How can a small protein hold on to a surface where nonpolar side chains lie among charged ones? The target, a bacterial putative pterin-4-alpha-carbinolamine dehydratase, posed this problem at a site formed by a helix, a strand and their adjoining loops. Covering its proline, isoleucine and leucines meant also accommodating lysine, arginine, glutamate and polar backbone groups.

Target sequence: MKPSTKLSPSEIAERLKSLPGWRLENGAILREYTTDGWPTTLMLVNAIGFFAEAADHHPDLAISWGKVQVKLWTHSAGGITASDVELAQLIERTALWRPQAGSSALRGTTKKFVGS

Starting sequence of the 67-residue minibinder: GVLKYNNKNELLEVIEVDGKIEYDITSKEDPDKKYYPYSAVKLKDGSLRVYWIDDDFDSGYKDFKKQ

The two are predicted to dock like this:
């Protein structure tokens, strides 16, 4: 278990260097994913919810047709903690995941699906 | 480090700042204020958008034109 210690601005900046697409905004780290429509949007929301529940750390989510916004911060710390960064890392490596071309037995979707 | 633009991730890629390549991310009203750049994205017009965080947990970006 990792204690929730508020990260300094320099620590947040360092961690965000490895999270392309994530931004600090109004005291939280945010990511917006695009999708090819409403069904994919709902599937992505459910996938994020699954990981959030397993981690016992929950983002704020906002959705519209073809978009999912993920907002992470730690209320009890009054800021951004390592827990926020770790869940962001998990979401980032799973939301855009595709089977590796040339080496996977899986063909992968031909749809637009989830995008950056 | 060097702030590098990565064309494969043109929207959101983390690039380190190199001491040889410096971007002017300063405040004229508070020139001692420290800024921490963490990402740079090449825009369609060829300019570089550099995202930053400051010591007050504020954030933003600045666009740099390449000539």
């Amino acid at each position: 278990m990792k204690p929730s210690t508020k990260l300094s601005p320099s620590e947040i900046a360092e961690r965000l260097k490895s999270l392309p697409g994530w931004r600090l905004e109004n005291g939280a780290i945010l990511r917006e994913y695009t999708t090819d429509g409403w069904p994919t949007t709902l599937m992505l929301v459910n996938a994020i919810g699954f990981f959030a529940e397993a981690a016992d750390h929950h983002p704020d989510l906002a959705i519209s047709w073809g978009k999912v916004q993920v907002k992470l911060w730690t209320h009890s710390a009054g800021g951004i903690t390592a827990s926020d960064v770790e869940l962001a890392q998990l979401i980032e490596r799973t939301a855009l995941w595709r089977p590796q071309a040339g080496s996977s037995a899986l063909r992968g979707t031909t749809k637009k699906f989830v995008g950056s | 480090g060097v702030l590098k633009y990565n064309n494969k991730n043109e929207l959101l890629e983390v690039i380190e700042v190199d001491g040889k390549i410096e971007y002017d991310i300063t405040s004229k009203e508070d020139p001692d204020k420290k800024y921490y750049p963490y990402s740079a994205v090449k825009l369609k017009d060829g300019s570089l958008r550099v995202y930053w965080i400051d010591d007050d947990f504020d954030s933003g970006y600045k666009d740099f034109k390449k000539q």

All structures and binding outcomes here were computed, not measured. Each mutant was made from and compared with the best design so far, called the parent.

When Y36E was introduced into the binder, predicted binding weakened. On binder strand 4, Y36 had rested against target P9 and S10, whereas glutamate reached only S10. An aromatic ring offers proline a flat surface that a carboxylate cannot, which probably explained the loss.

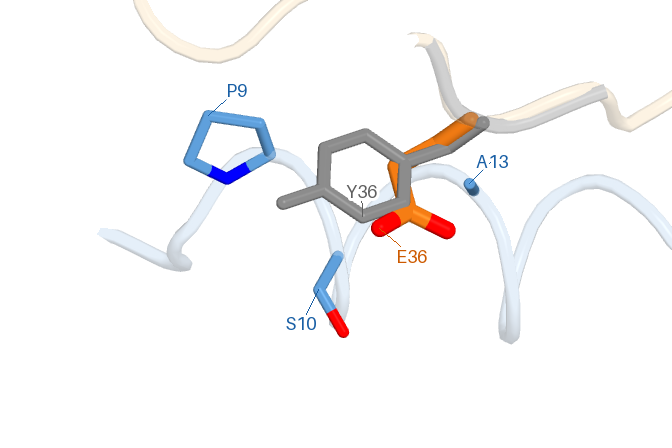
Y36E is shown near target P9, S10 and A13, with the old side chain gray, the new one orange and target residues blue. In every panel, a dashed line is a polar contact in that particular model; the text counts only contacts that most of the models share.

The I53E mutant was predicted to fall far below the parent. From binder strand 5, I53 had contacted target P9, I12, A13 and L24, all nonpolar. With glutamate, no reliable bound arrangement emerged. Burying a charge there would presumably strip away its water without supplying a partner.

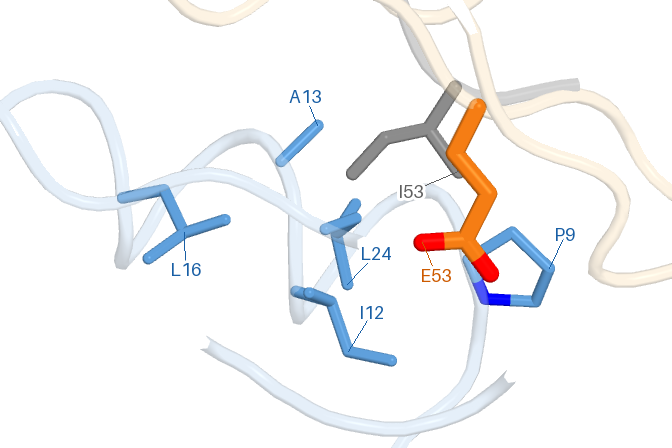
I53E is shown with target P9, I12, A13, L16 and L24.

With L12D+V14T+Y36V+S59Q applied, the hold on the target was expected to weaken greatly. Binder L12 and V14, on strand 2, had made no lasting target contact. Binder Y36 had covered target P9 and S10, while S59, on binder strand 6, had touched target L24 and hydrogen-bonded to its backbone. The mutant could not be placed reliably, and damage to the interface could not be separated from possible damage to the fold.

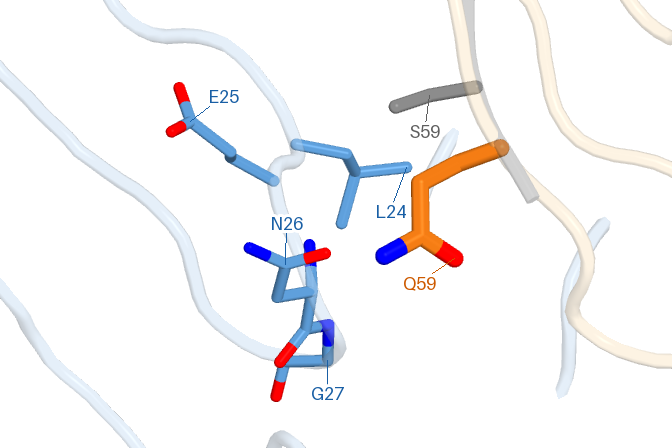
S59Q is shown with target L24, E25, N26 and G27.

Introducing I21R+L43T+I53Y+F57N sharply reduced predicted binding and left the complex uncertain. Binder I21 and L43, on strands 3 and 4, had lacked steady target contacts, but F57 on strand 6 had lain against target K6, S8, P9 and I12. Losing that ring and enlarging binder I53 could both have spoiled the fit around target P9, although neither change was isolated.

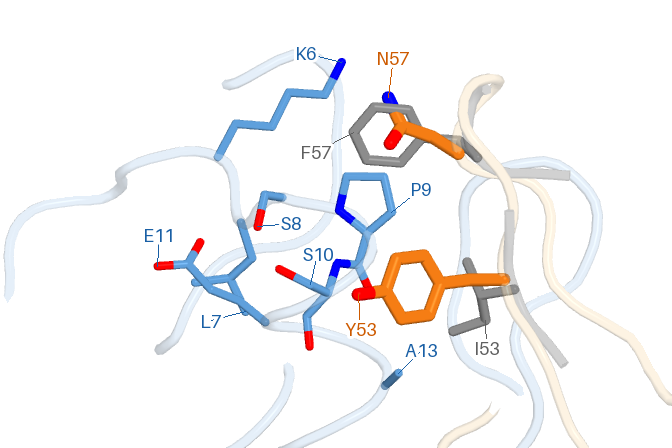
F57N and I53Y are overlaid on the parent's pose near target K6, S8, P9 and A13.

The S39F+I53K+D55I+F57L mutant fell far short of the parent in the predictions, with no dependable placement. Binder S39 on strand 4 had only grazed target R23, as binder loop residue D55 had grazed target P9. Lysine at binder position 53 again brought charge to the nonpolar patch, a plausible cause, though losing the F57 ring or making either peripheral change could have contributed.

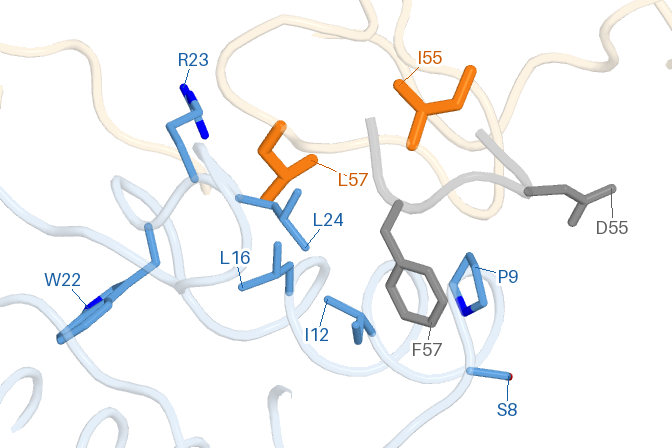
F57L and D55I are overlaid on the parent's pose, with target residues including S8, P9 and I12.

When Y38R was applied, the modelled association became much weaker. Y38, on binder strand 4, had spanned A13 and L16 of the target helix and R23 of the target strand. Arginine gave no trustworthy pose, perhaps because it removed the bridging ring and put a positive charge near target R23.

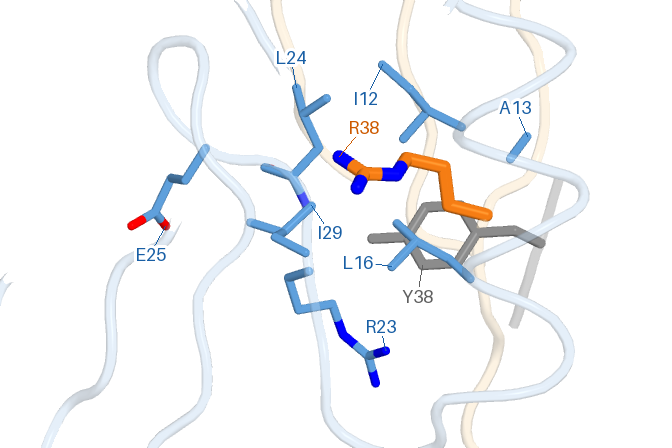
Y38R is overlaid on the parent's pose near target A13, L16, R23 and L24.

Introducing Y36T lowered predicted binding. The binder lost the ring that had covered target P9 and S10, and its placement became uncertain. As with glutamate, a smaller, nonaromatic side chain seemed a poor substitute. The starting design remained the parent.

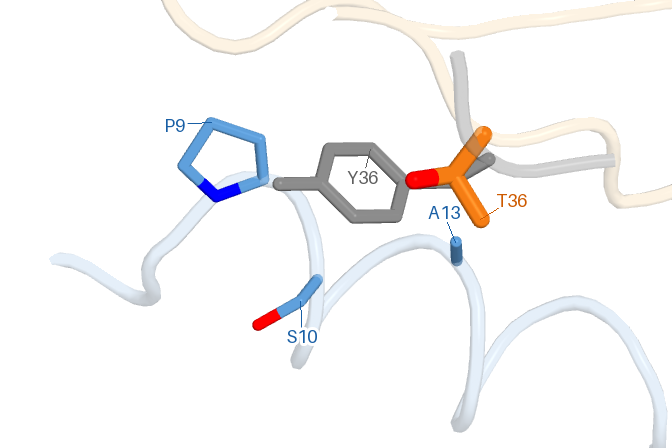
Y36T is shown with target P9, S10 and A13.

The P37A mutant was predicted to outperform the parent and replaced it. On binder strand 4, proline had brushed target K17, and alanine brushed both A13 and K17. Binder Y38 gained contact with target L24, while binder I53 lost target A13 and binder S59 lost its backbone hydrogen bond. Proline restricts the backbone and lacks an amide hydrogen, so alanine may have let the strand settle better.

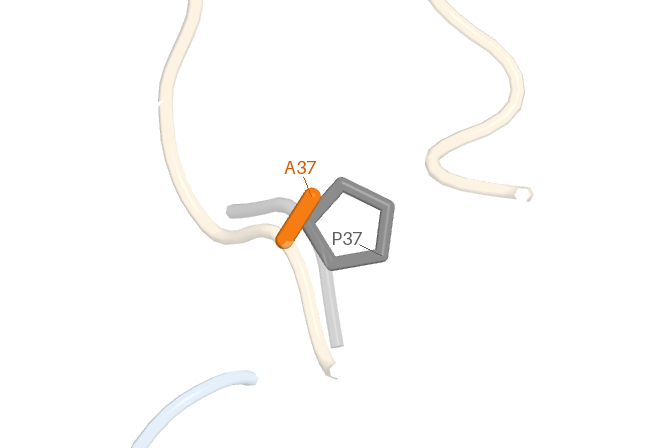
P37A is shown with no target residue close enough to draw.

With A37K applied, binding was expected to weaken, so alanine stayed. Lysine still only skimmed target A13 and K17, and a hydrogen bond in the parent between binder S39 and target R23 disappeared. That loss, or the added positive charge near target K17, may have been responsible.

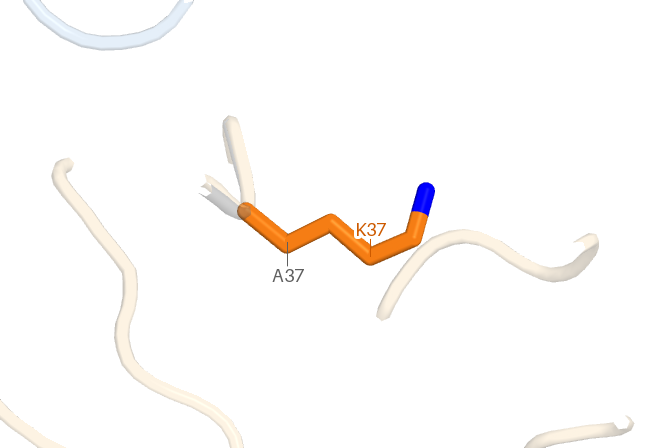
A37K is shown with no target residue in drawing range.

Introducing Y51R improved predicted binding, and this mutant became the parent. On binder strand 5, both side chains lay against target R23, but arginine brought like charges together, so the local chemistry did not explain the gain. Shifts elsewhere may have: E22 on binder strand 3 formed a salt bridge with target K17, binder I53 regained target A13, and binder S59 recovered its hydrogen bond. In exchange, binder Y38 stopped packing against target L24, and binder S39 lost its bond to target R23.

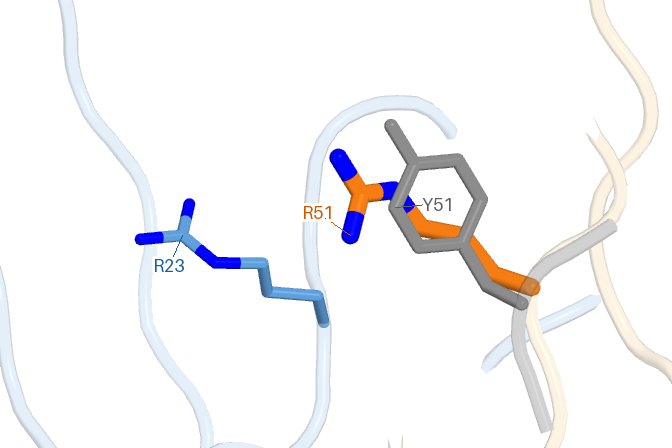
Y51R is shown with target R23.

The K62F mutant roughly matched the parent in predicted binding and was not kept. Neither side chain at this position on binder strand 6 engaged the target steadily, so the added ring apparently had nothing to cover.

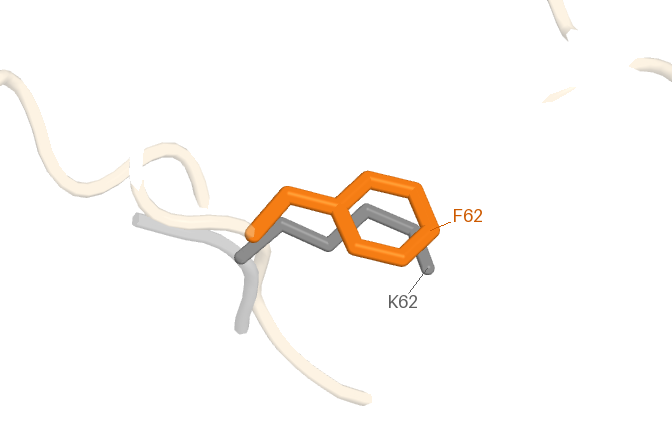
K62F is shown with no target residue near enough to draw.

When D54I was applied, the computed interaction weakened greatly and no convincing complex emerged. D54, on binder strand 5, had made only glancing contact with target P9, too little to explain the result. It may instead have helped shape the adjoining binder loop.

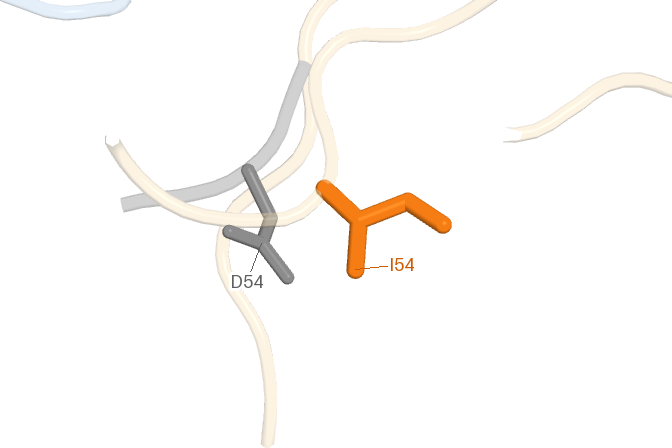
D54I is shown with no target residue in drawing range.

Introducing E22D+Y38L+I53F+S59I made predicted binding far weaker and the pose unreliable. The changes shortened the binder's salt-bridge partner for target K17, enlarged the side chain facing the nonpolar patch, and removed the hydroxyls of binder Y38 and S59, both residues that had hydrogen-bonded to the target L24 backbone in this parent. No single change could be blamed.

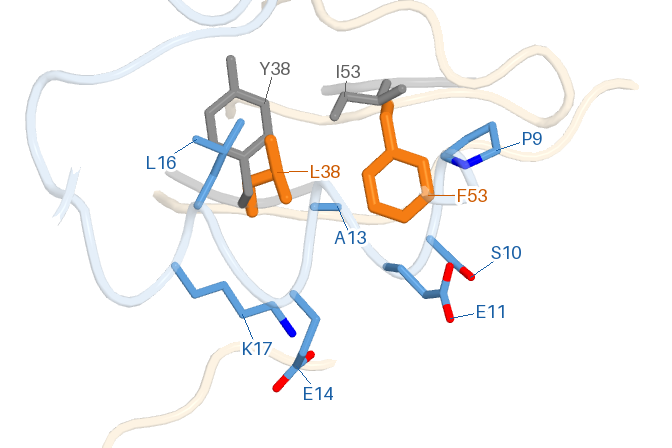
I53F and Y38L are overlaid on the parent's pose near target P9, A13, L16 and K17.

The D32N mutant stood about level with the parent in the predictions and was set aside. This binder loop position had no persistent target contact with or without its charge.

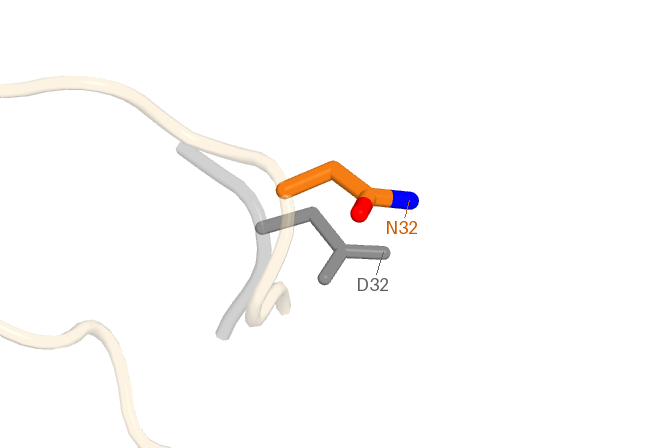
D32N is shown with no target residue close enough to draw.

With D54S applied, binding was expected to be much weaker. Serine grazed target P9 just as aspartate had, but the salt bridge from binder E22 to target K17 was lost. Both a small polar and a nonpolar replacement had now fared badly alone, suggesting an indirect effect on how the binder sat.

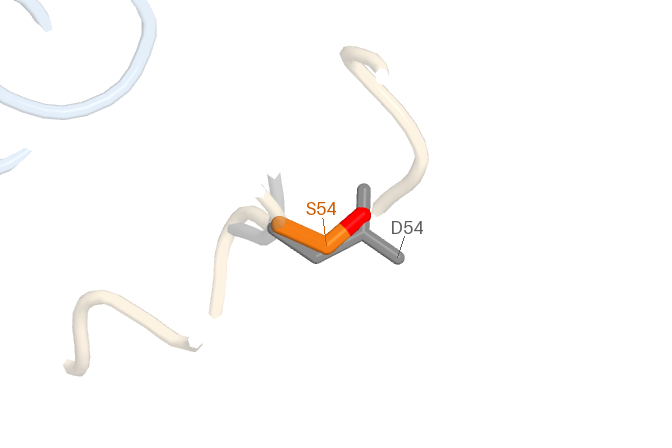
D54S is shown with no target residue near enough to draw.

Introducing E22R+D54T+F57Y+Y61K left predicted binding about the same, and the parent stayed. Binder R22 gave up the salt bridge, T54 still brushed target P9, and position 61 on strand 6 remained unengaged. Binder Y57 kept target K6, P9 and I12, lost S8, and hydrogen-bonded to the L7 backbone. Binder Y38 gained packing with target L24, while binder I53 lost target I12 and A13. Gains may have offset losses; in this combination, at least, neither binder E22 nor D54 was indispensable.

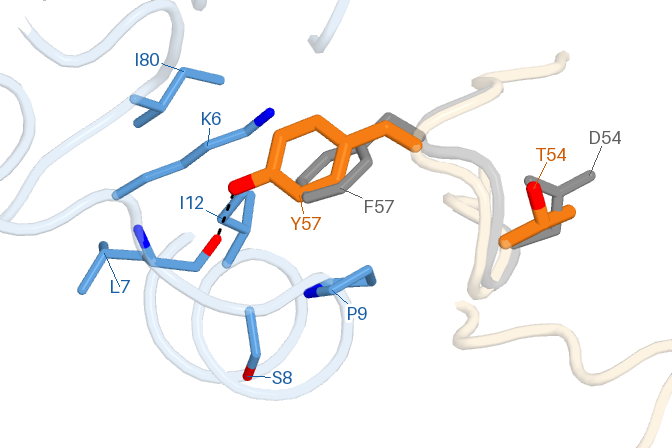
F57Y and D54T are shown with target K6, L7, S8, P9 and I12.

The V17E+D32N+R51Y+S59E mutant was predicted to outperform the parent and was adopted. Binder positions 17, on strand 2, and 32 made no steady target contact before or after. The restored binder Y51 lay against target R23 and hydrogen-bonded to it, ending the pairing of like charges. Binder E59 reached along target L24 and E25, exchanging serine's bond to the L24 backbone for one to the N26 backbone. Binder Y38 gained packing with target L24, although binder I53 lost target I12 and A13, and binder F57 also lost target I12. The new contacts at binder positions 51 and 59 offered a plausible explanation, but neither change was tested alone on this parent.

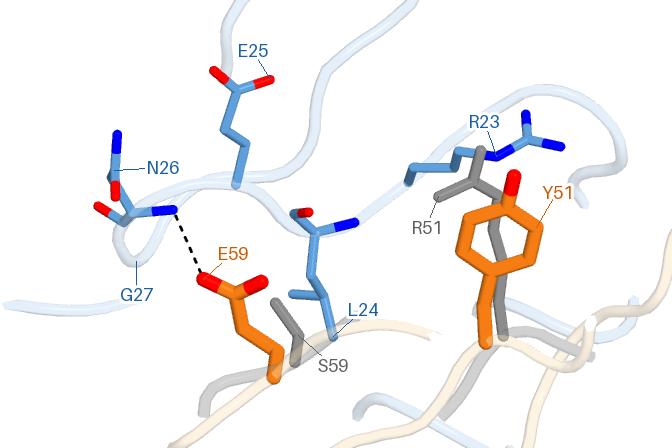
S59E and R51Y are shown with target R23, L24, E25, N26 and G27.

This mutant was the best design overall, differing from the start by V17E+D32N+P37A+S59E. It was predicted to be far better than the start, with a confidently modelled interface.

Final sequence: GVLKYNNKNELLEVIEEDGKIEYDITSKEDPNKKYYAYSAVKLKDGSLRVYWIDDDFDEGYKDFKKQ

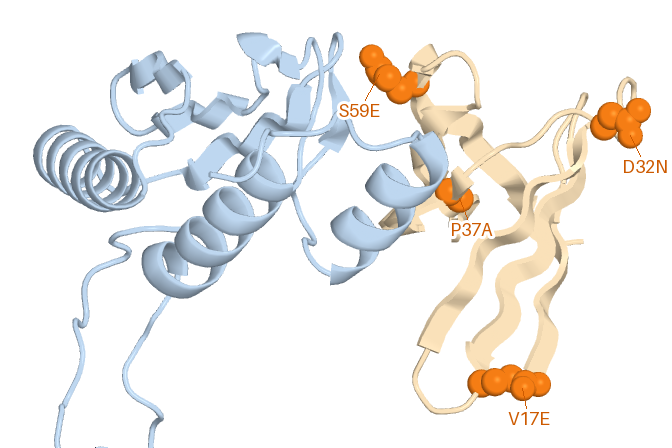
The final complex is shown with the target pale blue, the binder pale orange and side chains that differ from the start as orange spheres.

The predictions favored a binder sheet with an aromatic and aliphatic centre: Y36 over target P9 and S10, Y38 across target A13, L16, R23 and L24, I53 against target P9 and L24, and an aromatic residue at 57 beside target K6 and P9. Around it, the best design placed polar partners, with binder E22 facing target K17, Y51 bonded to target R23 and E59 reaching the target N26 backbone, although position 51 also accepted arginine. Alanine was preferred to proline or lysine at binder position 37, and aspartate was the safest choice at 54 despite its slight contact. The changes to avoid were charge at binder positions 38 and 53, loss of the ring at 36, and replacement of D54 on its own.